# Fitting a nanobody to a bacterial Swt1-like HEPN domain-containing protein

Target sequence: MAALYVAFFCLENAVRDLISERLLERKGINWWDECVSPKIKRDVESLKVKEEKNKYHAQRSPALIGYTMFGNLAQIIINNWQEFSDLFPDQAWITSRFNDLEMSRNIIMHTGILPDIEIERIESIVRDWIRQVG

Starting nanobody: QVQLQESGGGLEQPGGSLRLSCATSGVRLLTYELGWYRQAPGKQRELVATFISGFGTDYADFVEGRFTISRDNAKNTVYLQMNGLRPEDTAVYYCHAEVFSLRAGELVNYWGQGTQVTVSS

Folding the sequences together gives this model.
Amino acid sequence: MAALYVAFFCLENAVRDLISERLLERKGINWWDECVSPKIKRDVESLKVKEEKNKYHAQRSPALIGYTMFGNLAQIIINNWQEFSDLFPDQAWITSRFNDLEMSRNIIMHTGILPDIEIERIESIVRDWIRQVG
Amino acid sequence: QVQLQESGGGLEQPGGSLRLSCATSGVRLLTYELGWYRQAPGKQRELVATFISGFGTDYADFVEGRFTISRDNAKNTVYLQMNGLRPEDTAVYYCHAEVFSLRAGELVNYWGQGTQVTVSS
Repeated sequence: MAALYVAFFCLENAVRDLISERLLERKGINWWDECVSPKIKRDVESLKVKEEKNKYHAQRSPALIGYTMFGNLAQIIINNWQEFSDLFPDQAWITSRFNDLEMSRNIIMHTGILPDIEIERIESIVRDWIRQVG
Repeated sequence: QVQLQESGGGLEQPGGSLRLSCATSGVRLLTYELGWYRQAPGKQRELVATFISGFGTDYADFVEGRFTISRDNAKNTVYLQMNGLRPEDTAVYYCHAEVFSLRAGELVNYWGQGTQVTVSS
């Protein structure tokens, strides 16, 4: 059960890598400041400061995008749609799948159990992603 | 289905260079670690260099800046650039992936067949 958090950690990191690689390539080294909304920047900075004050917690990542969750990641893609539209059929494709992933993560966090139907959904989303990005 | 296939091994002189390649499939989204291990005759398999999800790269101390791990996601290939080769680098080099299996609910280790690197004295 606790091991399923590793799956979402890996999925989030794969999405973070895509976003950072694409935006670095197309917008340059200042892409975080130029492409990420002020709200997401504030949320990420607040979380980073909070984690730095907890001296018994390892930091997640040296990169600011490492503090984002599926909701933030979807918004970054949608807010910069021209840079991602060649990879995905439409914005709804992103929002639908990221909402499903967020719901599955919330089920695990609430219950510690992921039903088979949710595993099948995650596997389908992984397959869809690989087909588009891959 | 995870598949790993190494290439690029061979015979080299001390101080020489080799580039190892690992063609991968099935490792893109749920992979926790992807990289290289080695095993010399009579020794245990040991880490050389690996990508760790969310943390970048990890190198064994004996690498001493001589080897560089890299990847090309478009080609689904991970590389190990080996410079400054020494006789003690002689070993079978294995591509390794640690991938989360949703059905098993755990991380699963996968290994390639290995490629021989020989550094003659």

The site on this Swt1-like HEPN domain-containing protein is mostly helical. Target L4, V6, A7, F9, C10, L11, I122, V126, W129 and I130 offer nonpolar surface, alongside polar N13 and acidic D17, E21 and E123. Numbering runs sequentially along each chain rather than by an antibody scheme.

Every structure and every effect on binding here is computed, not measured. Each candidate is made from, and compared with, the best design so far.

## The three binding loops

Candidate 1. Is the L29A variant a poorer binder than the starting design?

Prediction: Yes, a much poorer one. In CDR1, binder L29 nestles against target L11, V126, W129 and I130. With alanine, the nanobody has no reliably modelled position, plausibly because a methyl group covers too little of that hydrophobic patch in this setting.

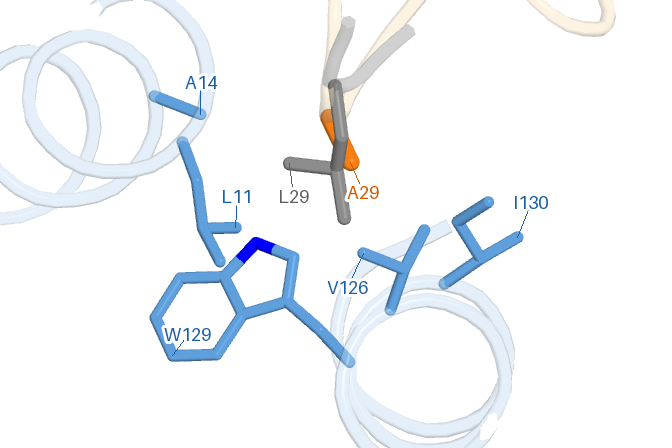
L29A beside target L11, V126, W129 and I130, with the old side chain gray, the new one orange and target residues blue. Here and below, any dashes link polar atoms that lie close in one sampled model; the text counts only contacts that most of the models share.

Candidate 2. Does G54D/L102W/G105F help or hurt?

Prediction: It hurts badly. Binder G54 grazes target F9 and N13, binder L102 rests on target I122 and E123, and binder G105 brushes target A3. All three swaps add bulk, and no dependable complex emerges. Crowding is possible, but no single swap can be blamed.

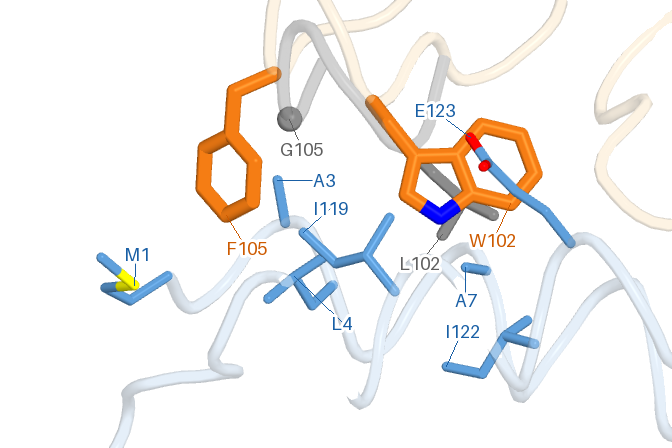
L102W and G105F overlaid on the earlier pose, near target A3, I122 and E123.

Candidate 3. What does F55L do to affinity?

Prediction: It leaves it about unchanged, and the swap is not kept. In CDR2, binder F55 lies against target F9, while leucine finds no lasting contact. The pairing of aromatic rings seems to contribute little overall.

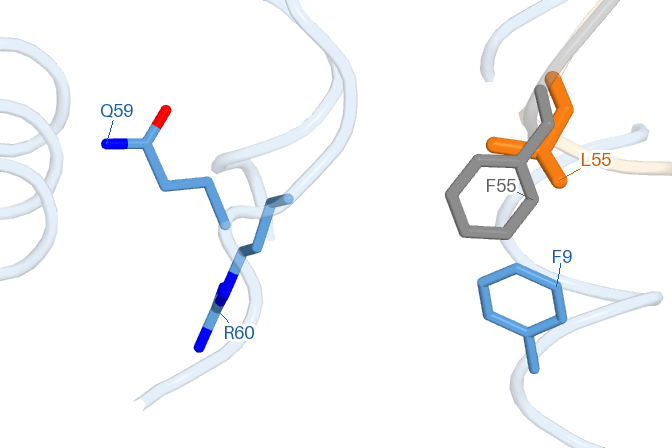
F55L with target F9, Q59 and R60.

Candidate 4. Is D58N/G105Q harmful or helpful?

Prediction: Helpful, apparently, and both swaps carry forward. In CDR3, binder Q105 reaches target L4, where glycine only skimmed target A3, and binder R103 gains packing against target E123. Binder position 58 has no stable contact before or after. Glutamine's reach is the visible explanation, though neither swap is tested alone.

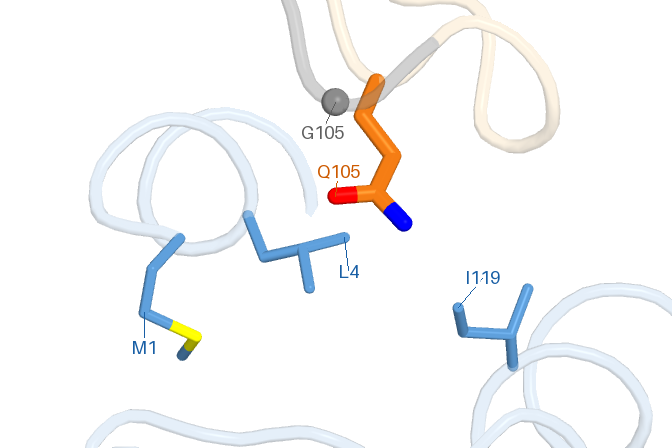
G105Q with target M1, L4 and I119.

## CDR3 near target I122 and CDR2 near target N13

Candidate 5. How does L102N affect affinity?

Prediction: Affinity decreases sharply. Binder L102 lies on target I122 and E123, and with asparagine the binding mode becomes uncertain. A short polar amide probably cannot replace leucine's nonpolar packing.

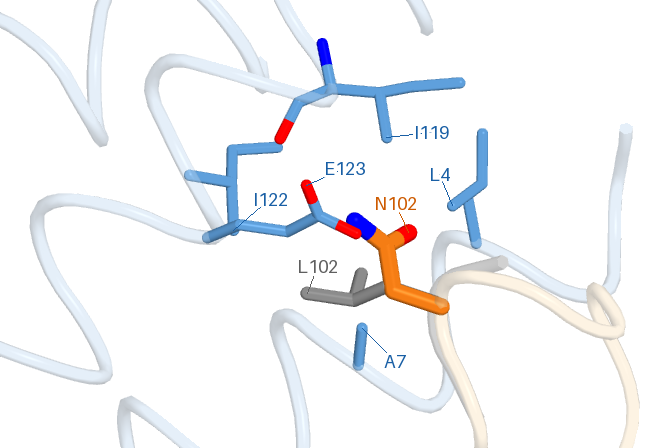
L102N overlaid on the earlier pose, near target I119, I122 and E123.

Candidate 6. Is the S53L/F55V variant a poorer binder than the best design so far?

Prediction: Yes, a poorer binder. Binder S53 hydrogen-bonds to target N13, whereas leucine does so through its backbone. Binder V55 still touches target F9, as phenylalanine did. Losing the hydroxyl or adding bulk at 53 may be the cost, but valine could contribute too.

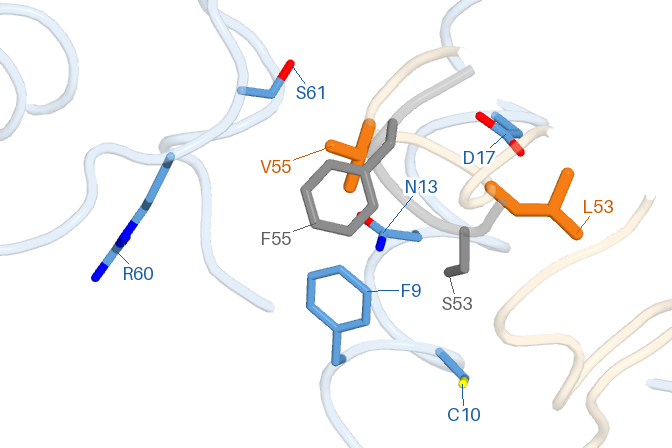
S53L and F55V with target F9, C10 and N13.

Candidate 7. Does G54N help or hurt?

Prediction: It hurts greatly. Binder G54 makes only glancing contact with target F9, N13 and S61, yet the asparagine variant cannot be placed with confidence. The loop may need glycine's small size or its unusual backbone freedom.

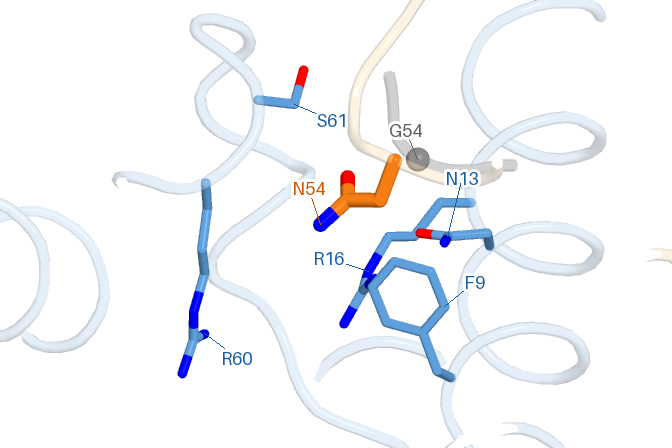
G54N with target F9, N13 and S61.

Candidate 8. What does S53L/L102P do to affinity?

Prediction: It lowers it steeply. The swaps replace the serine bonded to target N13 and the leucine resting on target I122 and E123, leaving no trustworthy pose. Proline might also distort CDR3, although the two effects cannot be separated.

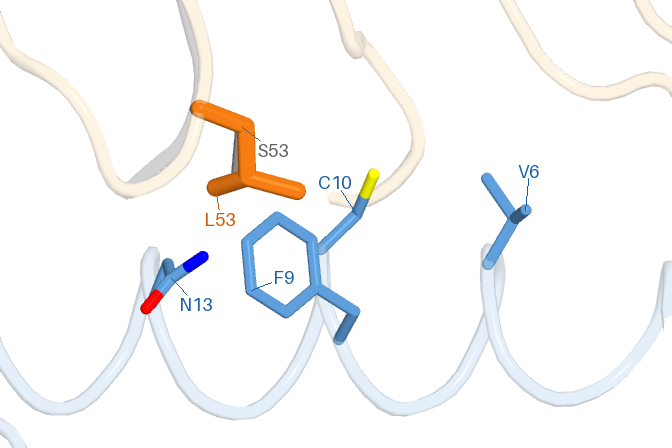
S53L overlaid on the earlier pose, near target F9, C10 and N13.

## CDR1 near target L11 and the neighbouring CDR2

Candidate 9. Is L29A/S53T/N109D harmful or helpful?

Prediction: Helpful, apparently, and all three swaps carry forward. Binder L29 lay against target L11, A14, V126 and W129. Alanine instead touches target I130 and forms a backbone-to-backbone hydrogen bond with target L11. Next door, binder R28 trades its hydrogen bond to target G134 for bonds to target W129 and V133 and a salt bridge with target E21.

Binder T53 packs against target F9 and C10 in place of serine's bond to target N13, while position 109 stays without steady contact. Binder Y32 loses its packing on target F9, as does binder L107 on target V6. A smaller residue at 29 may let CDR1 settle closer. Since L29A alone was predicted to be very damaging, any benefit seems to depend on the other swaps now present.

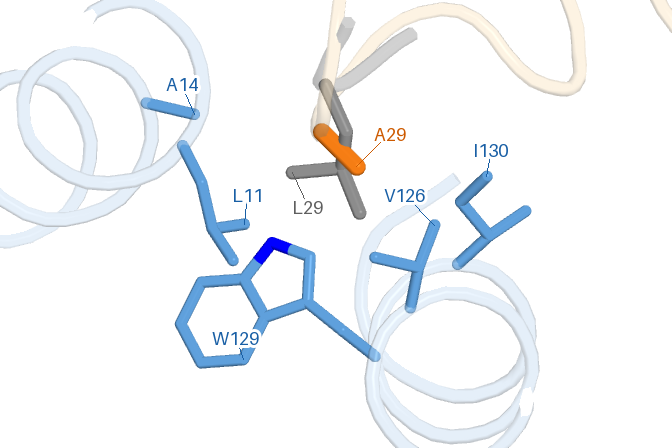
L29A with target L11, A14, W129 and I130.

Candidate 10. What effect does G54S have on affinity?

Prediction: Affinity decreases. Glycine skims target F9, N13 and S61, and serine skims only N13. Binder T53 loses its packing on target C10, and a new salt bridge from binder R71 to target D17 evidently does not compensate. Even a small side chain seems to disturb this loop.

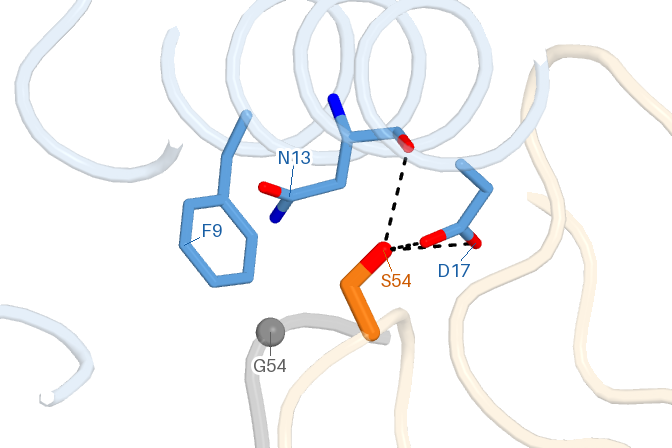
G54S with target F9, N13 and D17.

Candidate 11. Is the A29L/E106G/D109N variant a poorer binder than the best design so far?

Prediction: Yes, far poorer. Binder L29 regains target L11, A14, V126 and W129 but lacks alanine's backbone bond, and binder R28 loses its links to target E21, W129 and V133. Binder G106 newly brushes target A3, and position 109 still has no stable partner. The CDR1 polar contacts may outweigh leucine's packing, though the other swaps could also matter.

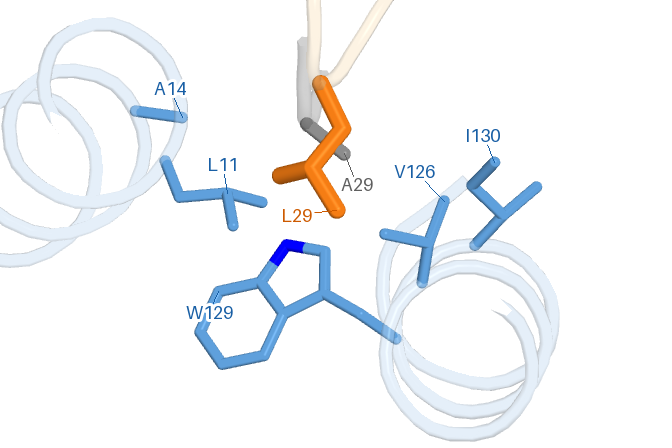
A29L with target L11, A14, V126 and W129.

## CDR3 across the target helices

Candidate 12. Does Q105E help or hurt?

Prediction: It hurts severely. Binder Q105 sits against target L4, whereas glutamate only grazes target A3, L4 and I119. The shapes are similar, so the likely cause is a negative charge beside nonpolar surface. Farther away, CDR1 loses its salt bridge to target E21 and its backbone bond to target L11, while binder Y32 and R71 pick up target F9 and D17, respectively.

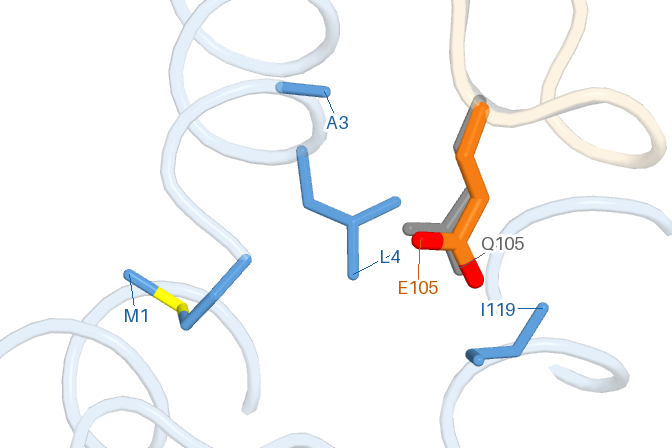
Q105E with target A3, L4 and I119.

Candidate 13. What does A29S/L102F do to affinity?

Prediction: It lowers it. Binder F102 keeps target I122 and E123 and adds target V126, and binder Y32 and L107 recover their original packing. However, binder S29, while still touching target I130, loses the backbone bond to target L11. Binder R28 falls back from target E21, W129 and V133 to G134. The extra packing may not repay the CDR1 losses, but neither swap is isolated.

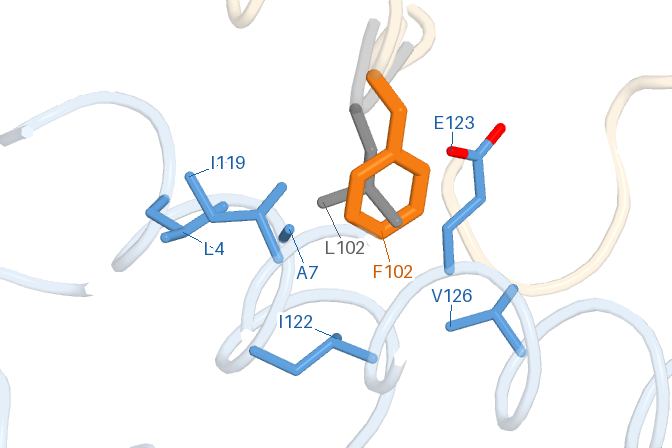
L102F with target I122, E123 and V126.

Candidate 14. Is V27A/F100I/L107F harmful or helpful?

Prediction: Very harmful, apparently. Binder F100 spans target A3, L4, V6 and A7, and isoleucine misses L4. Binder F107 presses on target A3 and V6, where leucine only grazed V6, and binder position 27 shifts its light touch from target G134 to I130. Despite new contacts from binder Y32, T53 and R71, binder R28 again loses target E21, W129 and V133. These changes suggest a less favourable seating, with no one swap shown to be responsible.

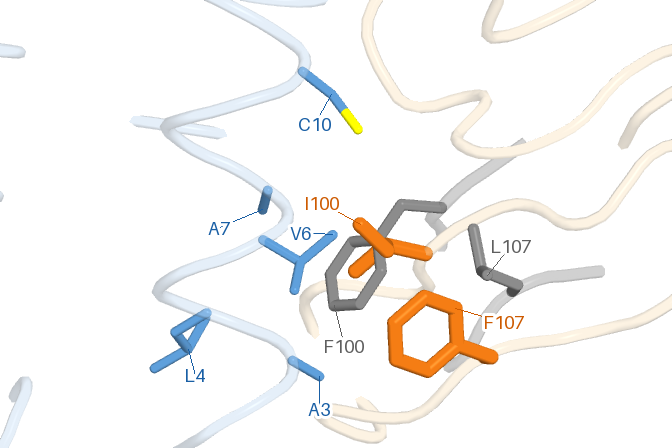
F100I and L107F with target A3, L4, V6 and A7.

## Around target F9 and the adjoining hydrophobic surface

Candidate 15. How does F55G affect affinity?

Prediction: Affinity increases, and the swap carries forward. Binder position 55 gives up its contact with target F9, while binder T53 exchanges packing on target C10 for a hydrogen bond to target N13. Leucine also lost the F9 contact without a predicted gain, albeit in an earlier design, so glycine's flexibility or small size may be what helps.

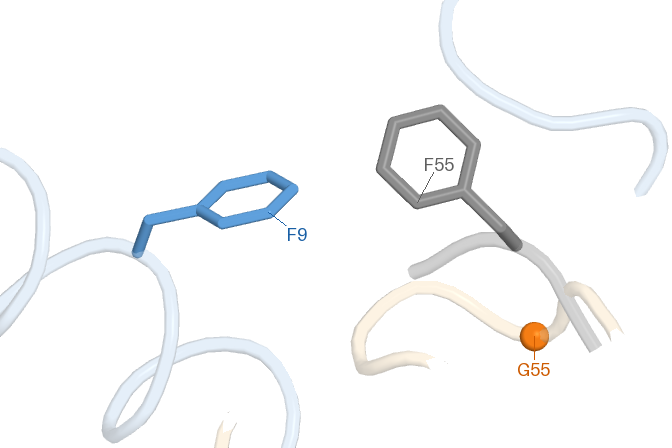
F55G with target F9.

Candidate 16. Is the A29L/G55F/V99T variant a poorer binder than the best design so far?

Prediction: Yes, by a wide margin. Binder F55 returns to target F9, undoing the previous swap, and binder position 99 has no lasting contact either way. Binder L29 covers target L11, V126 and W129 without alanine's backbone bond, and binder R28 loses target E21, W129 and V133. As in candidate 11, leucine seems to obstruct the CDR1 network, though it does not change alone.

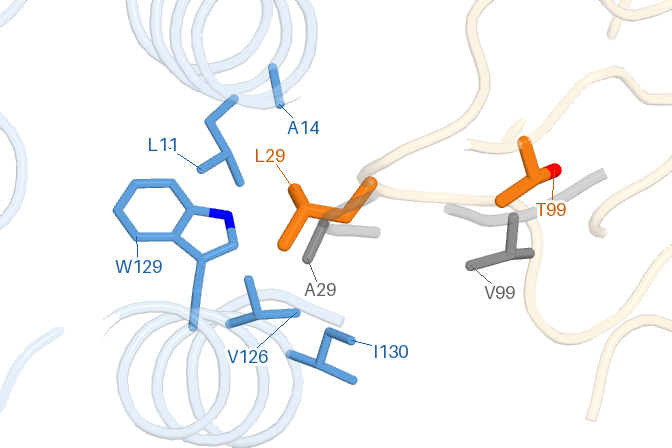
A29L and V99T with target L11, V126 and W129.

Candidate 17. Does G54A/F100L help or hurt?

Prediction: It hurts a great deal. Binder G54 lightly touches target N13 and S61, and binder F100 covers target A3, L4, V6 and A7. The variant yields no convincing complex. The added methyl, the lost ring or both could be responsible.

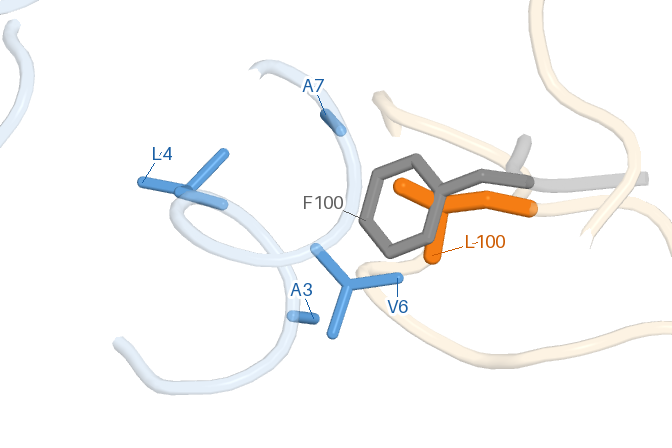
F100L with target A3, L4, V6 and A7.

## The whole interface

The best design overall is candidate 15, which carries L29A/S53T/F55G/D58N/G105Q/N109D. It is predicted to bind far better than the start, with a confidently modelled interface.

Final nanobody: QVQLQESGGGLEQPGGSLRLSCATSGVRALTYELGWYRQAPGKQRELVATFITGGGTNYADFVEGRFTISRDNAKNTVYLQMNGLRPEDTAVYYCHAEVFSLRAQELVDYWGQGTQVTVSS

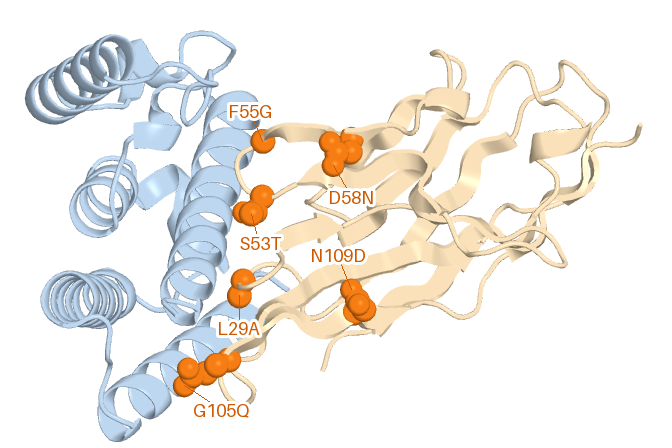
The final complex, with the target pale blue, the binder pale orange and side chains that differ from the start as orange spheres.

The predictions favour a binder that covers the target helices with nonpolar side chains: L30 on target A7, L11 and V126, Y32 on target C10, aromatic F100 on target A3, L4, V6 and A7, and L102 on target I122 and E123. Beside target L4, they favour neutral glutamine at binder position 105.

Polar contacts complete the modelled fit. In the final sequence, small A29 bonds to the backbone of target L11, while binder R28 and framework N73 both engage target E21. In CDR2, the favoured arrangement is T53 bonded to target N13, followed by glycines at 54 and 55. Contacts do not explain any contribution from binder N58 or D109.

The predictions argue against a side chain at binder position 54, a short polar residue at 102 and a negative charge at 105. They also disfavour combinations that add hydrophobic bulk at the expense of CDR1's hydrogen bonds and salt bridge.